The target is the bacterial oligosaccharide biosynthesis protein Alg14 like protein.

Target sequence: MDARPKQIRVLAVSSGGGHWSELRRLRPSWAEAAVSYAVTEADYRKELAAEAADTGTACPDFYVVTDANATNKIRLIFSALTVLRVVLRVRPDVVISTGAAPGYFAIRFGKMMGARTIWVDSIANAEELSVSGKLARKHSDLWLTQWPHLADQTGAAYAGTVL

Starting minibinder sequence: DPVERLIEALESSGSPIAILLAEVLREHVENAPKGNEEVEEALRKVVEAGERFRDLDKELSDDNAEEVEEAFLEFIDAFMEYFRAGQ

In silico complex, binder last:
Amino acid sequence: MDARPKQIRVLAVSSGGGHWSELRRLRPSWAEAAVSYAVTEADYRKELAAEAADTGTACPDFYVVTDANATNKIRLIFSALTVLRVVLRVRPDVVISTGAAPGYFAIRFGKMMGARTIWVDSIANAEELSVSGKLARKHSDLWLTQWPHLADQTGAAYAGTVL
Amino acid sequence: DPVERLIEALESSGSPIAILLAEVLREHVENAPKGNEEVEEALRKVVEAGERFRDLDKELSDDNAEEVEEAFLEFIDAFMEYFRAGQ
Repeated sequence: MDARPKQIRVLAVSSGGGHWSELRRLRPSWAEAAVSYAVTEADYRKELAAEAADTGTACPDFYVVTDANATNKIRLIFSALTVLRVVLRVRPDVVISTGAAPGYFAIRFGKMMGARTIWVDSIANAEELSVSGKLARKHSDLWLTQWPHLADQTGAAYAGTVL
Repeated sequence: DPVERLIEALESSGSPIAILLAEVLREHVENAPKGNEEVEEALRKVVEAGERFRDLDKELSDDNAEEVEEAFLEFIDAFMEYFRAGQ
């Protein structure tokens, strides 16, 4: 009996703003995958829908997760739960994130579920890796920085930038 | 049913965190396979960790946020053990 190979499931996670811009520029990396997005800004759903319509492709699944910062542990727990719910629903083969705290949770939970995990620290973090990126290190199968000097200093990999 | 009792307690708490946790449990734990000893043991740990989290969440404050975070991570560990056992 011939079975067709299952499409790889990618969960791409970011906070808003620059993190989202960087995540979108990585999209050629998962052009052949079944991608789902988990993002802190609901309005980005419209961007993806318009792009899918323009290209005649299926609109990817889109989930809204709660943003948080490291100084408010209550917000962090709530954010983590919104991300956990998404990771469990998607059951990704690969999790990739450009930041920030929601991205870290996606990396951590994805790794615990057996997904391959990719962290791309934001280009904005030119002087040192982000807090979330430092925390993501031990849960990341591929741990990237966009600055060669940070790769030299931290042991993160450098494979170019997304600008 | 210990799982259902935990879920109902979380739902009734009024806490957004507890309500979201209850949703996760209903979606992924409530229908656990029966008769698998490894799964059942893991589920018992999920319930115990969930009850500890519920109790701490009822009194959530800046003073106990670290304890709540620890209880949350214990729940995550127990839940992931359950998830793997059910694979």

All structures and binding outcomes here are computed predictions, not measurements.

Should changing the binder's isoleucine 76 to phenylalanine be considered a gain for binding?

Result: No, it is predicted to lose binding. Ile76, on binder helix 4, rests against target Leu84, Phe109 and Met112. With phenylalanine, the candidate has no reliable modelled position on the target. The rigid ring may fit this hydrophobic patch poorly. The starting sequence remains the working design.

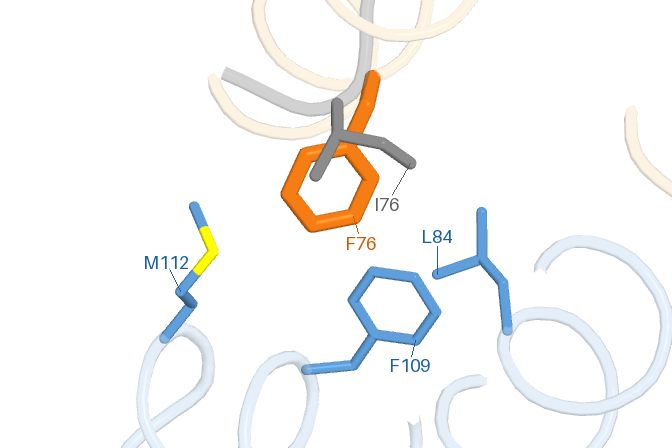
Isoleucine 76 to phenylalanine, with the old side chain gray, the new one orange, and target Leu84, Phe109 and Met112 blue. Each close-up shows one of several predicted models, with close polar atoms joined by dashes; the description keeps to bonds found in a majority of the models.

I need a binder at least as good as the working design. Does changing phenylalanine 53 to tryptophan, glutamate 66 to serine and arginine 84 to aspartate clear that bar?

Result: No, its predicted binding falls short. Phe53, on helix 3, meets target Ile77, while Glu66 and Arg84 on helix 4 only graze target Lys73 and Met112, respectively. The candidate cannot be placed with confidence, so the contacts do not reveal which change hurts.

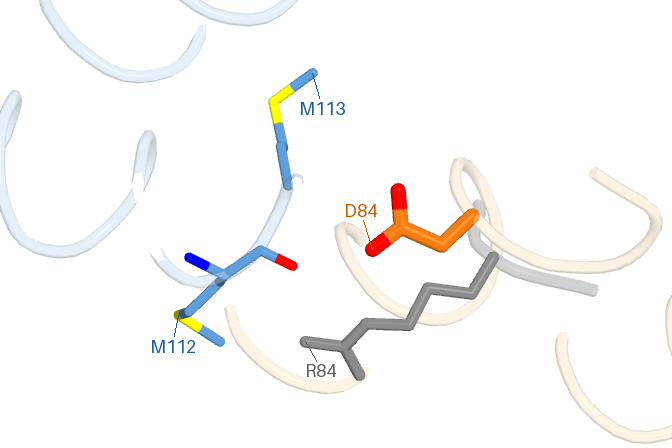
Arginine 84 to aspartate, overlaid on the earlier pose, near target Met112 and Met113.

How is the bound state affected by changing glutamate 23 to valine, leucine 60 to phenylalanine and phenylalanine 72 to tryptophan?

Result: The modelled bound state is destabilised, and its geometry is uncertain. Valine cannot keep the salt bridge from Glu23, on helix 2, to target Arg85. The other changes enlarge side chains already in contact: loop residue Leu60 with target Ile74, and Phe72 with target Ile77, Ala80 and Leu81. Lost charge pairing or crowding could be responsible.

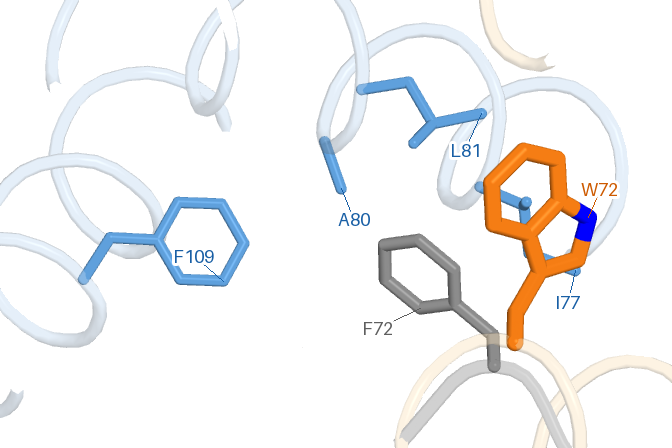
Phenylalanine 72 to tryptophan, overlaid on the earlier pose, with target Ile77, Ala80, Leu81 and Phe109.

Would changing leucine 21 to arginine, phenylalanine 53 to leucine and phenylalanine 72 to methionine give me a better binder?

Result: No, a worse binder is predicted, with no dependable pose. Both aromatic rings that meet target Ile77 disappear, and a charge arrives where Leu21 brushes target Leu81. Either could disrupt hydrophobic packing, but their effects cannot be separated.

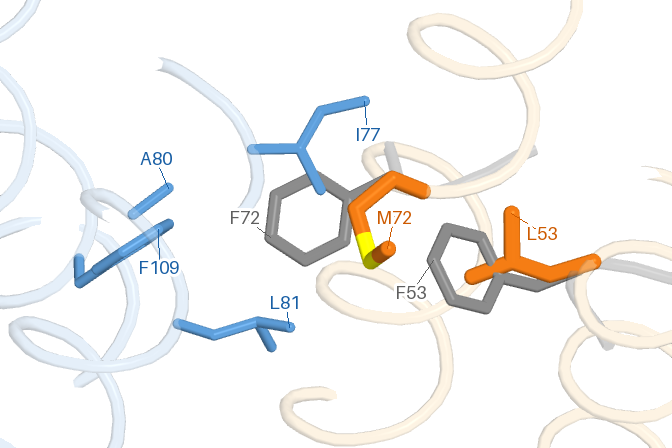
Phenylalanine 72 to methionine and phenylalanine 53 to leucine, overlaid on the earlier pose, with target Ile77, Ala80, Leu81 and Phe109.

Does changing isoleucine 17 to valine enhance affinity over the working design?

Result: Yes, predicted affinity is enhanced. Ile17, on helix 2, touches target Ile77 and Phe78. Valine, one carbon smaller, keeps only Phe78, while binder Leu20 gains contact with target Arg85. The smaller hydrophobic side chain may let the helix settle differently. This candidate becomes the working design.

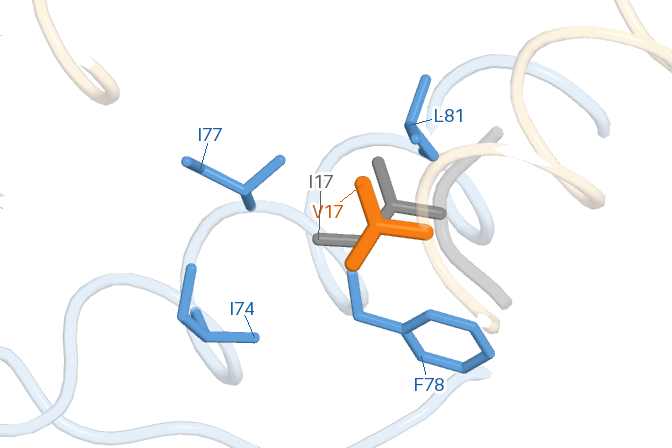
Isoleucine 17 to valine, with target Ile74, Ile77, Phe78 and Leu81.

How would binding shift on changing aspartate 77 to methionine, phenylalanine 79 to isoleucine and phenylalanine 83 to tyrosine?

Result: It is predicted to weaken greatly. On helix 4, Asp77 skims target Met112, Phe79 meets target Leu88, and Phe83 lies against target Leu88, Arg91 and Met113. No trustworthy complex emerges afterwards. Removing one ring and adding a hydroxyl to the other may spoil the packing around Leu88, though neither change is isolated.

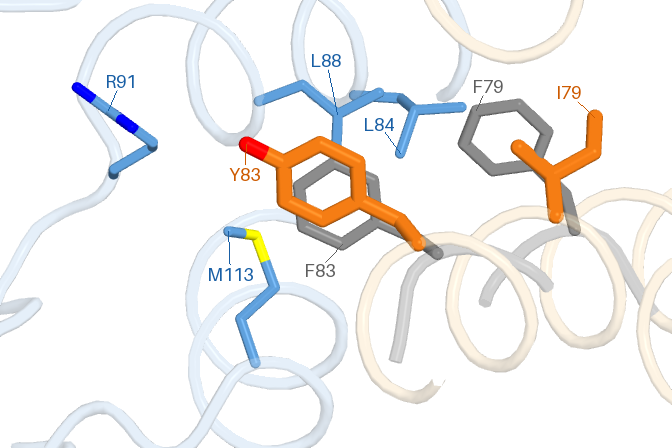
Phenylalanine 83 to tyrosine and phenylalanine 79 to isoleucine, with target Leu84, Leu88, Arg91 and Met113.

Should isoleucine 76 to alanine count as a gain-of-binding change?

Result: No, the model has it losing binding. Ile76 now contacts target Phe109 and Met112, and the alanine candidate finds no convincing placement. In this design, a lone methyl group probably gives helix 4 too little grip.

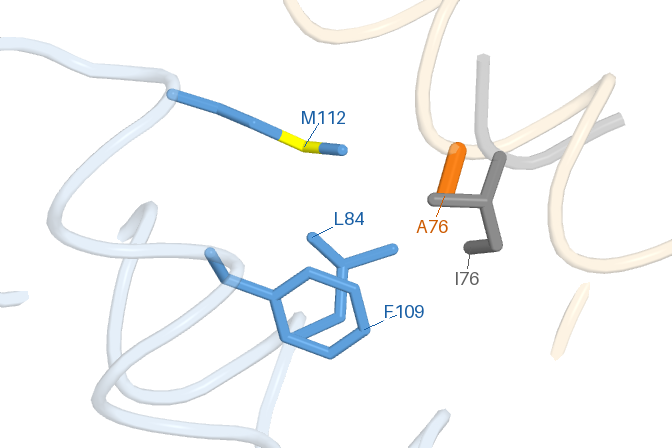
Isoleucine 76 to alanine, with target Leu84, Phe109 and Met112.

Does a candidate changing leucine 20 to glutamate at least match the working design?

Result: No, it falls short in predicted binding. Leu20, on helix 2, contacts target Phe78, Leu81, Thr82 and Arg85. Glutamate adds a salt bridge to Arg85 but gives up Thr82, and binder Ala65 leaves target Lys73. Here the bridge may not repay the cost of holding a charge against hydrophobic Phe78 and Leu81.

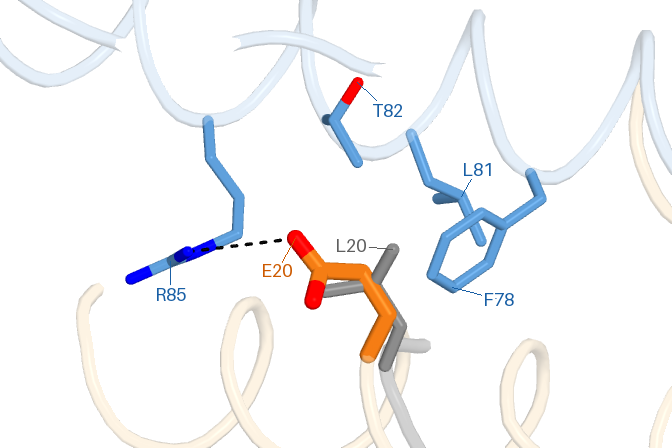
Leucine 20 to glutamate, with target Phe78, Leu81, Thr82 and Arg85.

What happens to the bound state on changing leucine 20 to glutamate, asparagine 31 to glutamate and glutamate 69 to leucine?

Result: It is strongly stabilised in the prediction. Position 69, on helix 4, trades a salt bridge with target Lys73 for hydrophobic contact with target Leu76, Ile77 and Phe105. Glu20 pairs with target Arg85 and keeps Leu81, now clear of Phe78, while position 31 makes no lasting contact before or after. Since Glu20 alone does worse, Leu69 is a plausible source of the gain, but it is not tested separately. All three changes are carried forward.

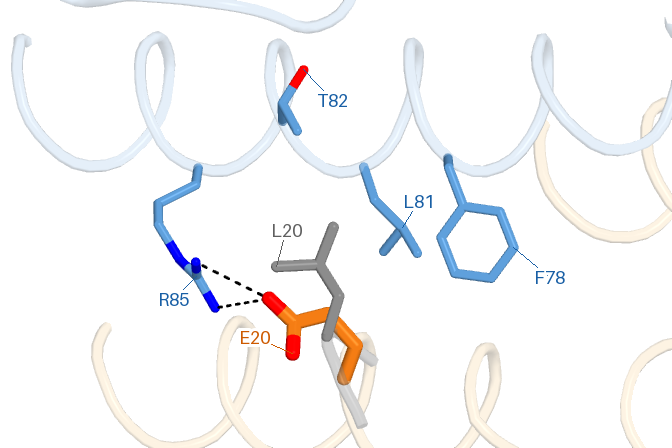
Leucine 20 to glutamate in the combined candidate, with target Phe78, Leu81, Thr82 and Arg85.

Would ordering the methionine 80 to isoleucine candidate give me a better binder than I have now?

Result: No, an equivalent binder is expected. Met80, on helix 4, reaches target Leu88, Met112 and Met113. The shorter, branched isoleucine misses Leu88 but retains both methionines, which apparently suffices. The working design keeps Met80.

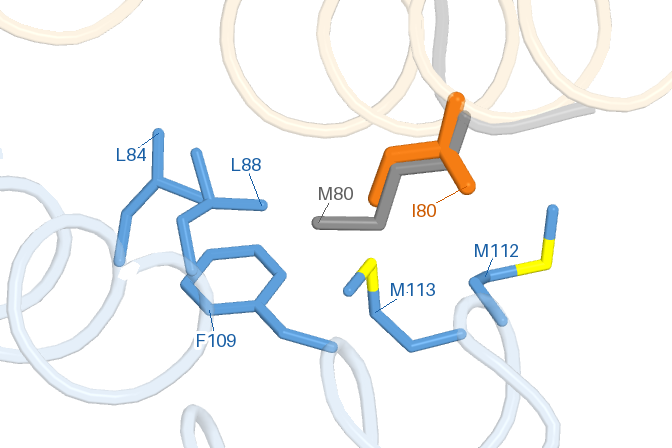
Methionine 80 to isoleucine, with target Leu84, Leu88, Phe109, Met112 and Met113.

Does changing isoleucine 76 to alanine enhance affinity in the present working design?

Result: No, computed affinity is comparable. Alanine touches target Leu84 and Phe109 as isoleucine does. Binder Met80 picks up target Leu84 while binder Val24 loses it, among other shifts. The earlier penalty is gone, perhaps because helix 4 now has support from Leu69. Ile76 stays in the working design.

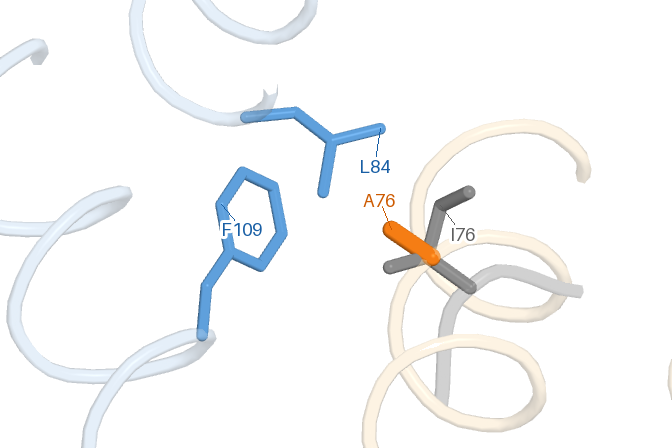
Isoleucine 76 to alanine, with target Leu84 and Phe109.

How would binding respond to changing leucine 21 to methionine, glutamate 66 to alanine and arginine 84 to lysine?

Result: It is expected to weaken sharply. Binder Arg84 donates a hydrogen bond to the backbone of target Met112, which lysine fails to keep despite its like charge. Met21 only grazes target Leu81, where leucine packs, and Ala66 loses a faint contact with target Lys73. Binder Leu69 and Leu73 also leave target Phe105, so the damage may be spread across the interface.

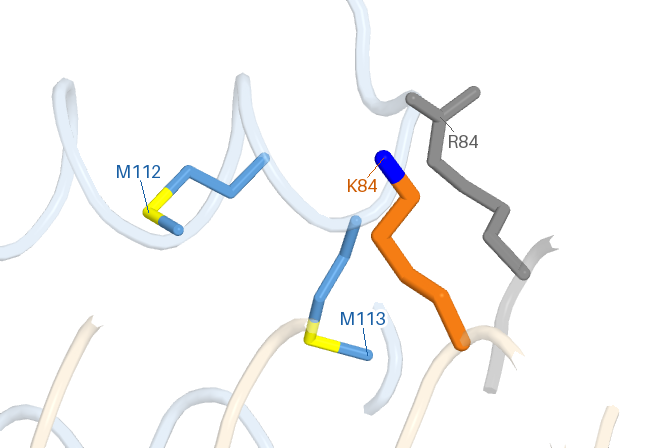
Arginine 84 to lysine, with target Met112 and Met113.

Is there a gain of binding from changing glutamate 20 to histidine, glutamate 74 to tryptophan and methionine 80 to tryptophan?

Result: No, a large loss is predicted, and the pose is unreliable. Histidine removes the negative charge paired with target Arg85, while tryptophan may be too bulky for the place Met80 occupies among target Leu88, Met112 and Met113. Glu74 has only marginal contact with target Arg108 beforehand. No single cause can be assigned.

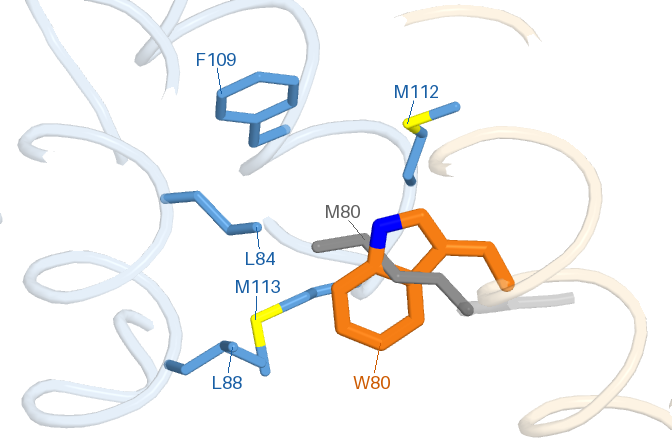
Methionine 80 to tryptophan, with target Leu84, Leu88, Phe109, Met112 and Met113.

With the working design as the bar, does changing valine 17 to isoleucine, isoleucine 76 to alanine and tyrosine 82 to tryptophan clear it?

Result: Yes, its predicted binding surpasses that bar. Position 17 still meets target Ile77 and Phe78, position 76 still meets target Leu84 and Phe109, and position 82 stays without a stable target contact, so local contacts do not explain the gain. Elsewhere, Glu27 and Glu31 form salt bridges with target Arg89 and Arg91, respectively, and Phe79 regains target Leu88. These may outweigh the loss of binder Arg84's hydrogen bond. All three changes enter the working design.

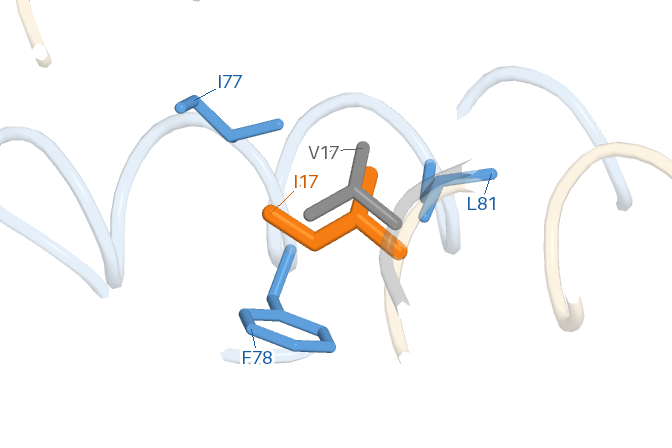
Valine 17 to isoleucine, with target Ile77, Phe78 and Leu81.

How would you characterise the bound state after changing glutamate 20 to methionine, histidine 28 to phenylalanine and valine 68 to leucine?

Result: It is greatly destabilised in the model. Met20 lies against target Phe78, Leu81 and Thr82 but cannot form a salt bridge with Arg85. Phe28 keeps target Leu88 and Arg89 but lacks histidine's hydrogen bond to Arg91. Leu68, like valine, meets target Ile77. The added hydrophobic contact seems a poor substitute for helix 2's polar links.

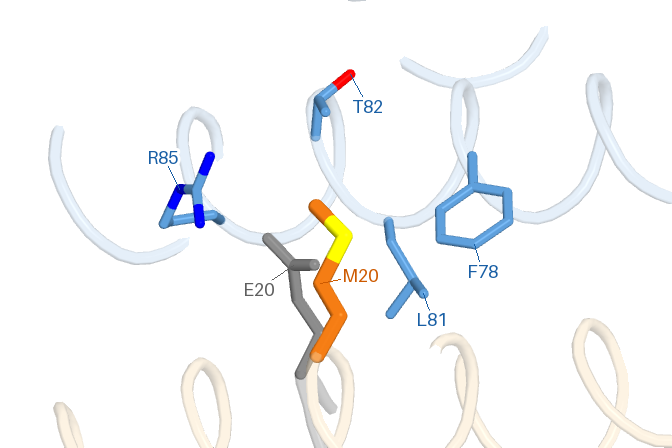
Glutamate 20 to methionine, with target Phe78, Leu81, Thr82 and Arg85.

Would I get a better binder by changing isoleucine 17 to glutamate?

Result: No, a much worse binder is predicted. Glutamate abandons target Ile77 and Phe78 for Thr82, and contacts shift along helix 2, with Glu20 losing target Leu81. Burying a carboxylate against a hydrophobic patch is costly, which probably drives the rearrangement.

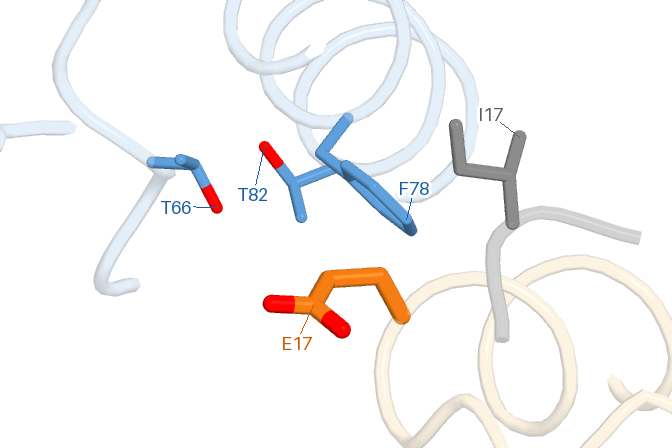
Isoleucine 17 to glutamate, with the old binder overlaid on the new pose, near target Thr66, Phe78 and Thr82.

Is affinity enhanced by changing glutamate 27 to lysine, histidine 28 to aspartate and alanine 76 to methionine?

Result: No, predicted affinity is greatly diminished. Lys27 forfeits glutamate's salt bridges with target Arg85 and Arg89. Asp28 pairs with target Arg91, but binder Glu31 loses that partner, and histidine's packing on target Leu88 and Arg89 disappears. Met76 retains target Leu84 and Phe109. Reversing a charge beside the arginines is a likely contributor, though not an isolated one.

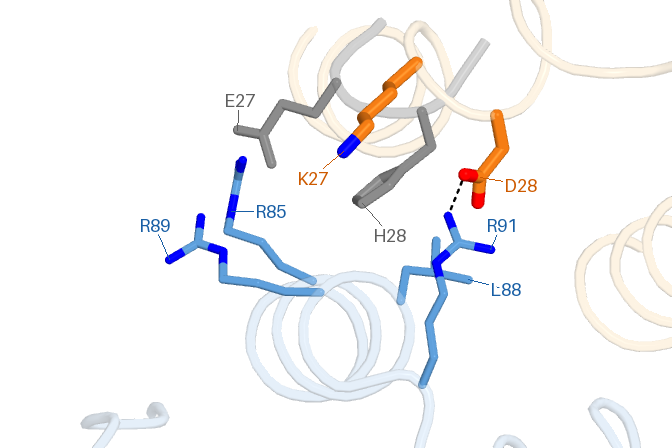
Histidine 28 to aspartate and glutamate 27 to lysine, with target Arg85, Leu88, Arg89 and Arg91.

How would binding shift if the binder changed leucine 69 to isoleucine?

Result: It would likely weaken, according to the prediction. Isoleucine keeps target Leu76 and Ile77 and even adds Lys73, so the contacts do not explain the loss. Its branch next to the backbone may suit helix 4 less well. Leu69 stays.

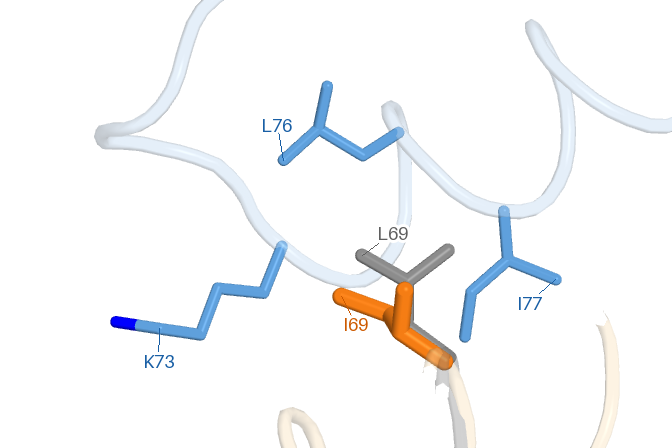
Leucine 69 to isoleucine, with target Lys73, Leu76 and Ile77.

The best design overall is the working design that brings together Ile17, Ala76 and Trp82. It differs from the start by Glu20, Glu31, Leu69, Ala76 and Trp82, and is predicted to bind far better, with a confidently modelled interface.

Final sequence: DPVERLIEALESSGSPIAIELAEVLREHVEEAPKGNEEVEEALRKVVEAGERFRDLDKELSDDNAEEVLEAFLEFADAFMEWFRAGQ

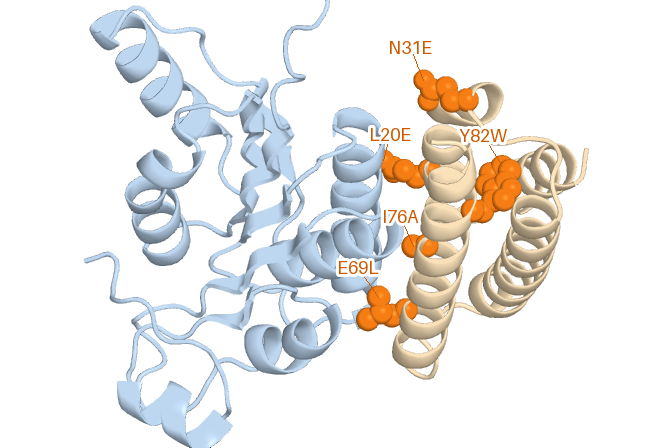
The final complex, with the target pale blue, the binder pale orange and side chains that differ from the start as orange spheres.

The predictions favor a binder that covers the target's hydrophobic helical face. Position 17 wants isoleucine or valine against target Ile77 and Phe78, and position 69 prefers leucine to isoleucine against target Leu76 and Ile77. Along helix 4, Phe72, Leu73, Phe79 and Met80 extend the cover over target Leu81, Leu88, Phe109 and Met112, with Phe83 against target Arg91. Position 80 tolerates isoleucine, while position 76 tolerates alanine only in the designs carrying Glu20, Glu31 and Leu69.

Beside that face, the predictions favor glutamates at binder positions 20, 27 and 31, with His28, to engage target Arg85, Arg89 and Arg91, although Glu20 is unhelpful when introduced alone. Binder Asp77 likewise pairs with target Arg108. They disfavor glutamate at 17 and phenylalanine at 76. Less certainly, since these changes come in groups, they also argue against tryptophan at 53, 72 or 80, replacing the interface phenylalanines or Arg84, and removing or reversing the charges that face the target's arginines.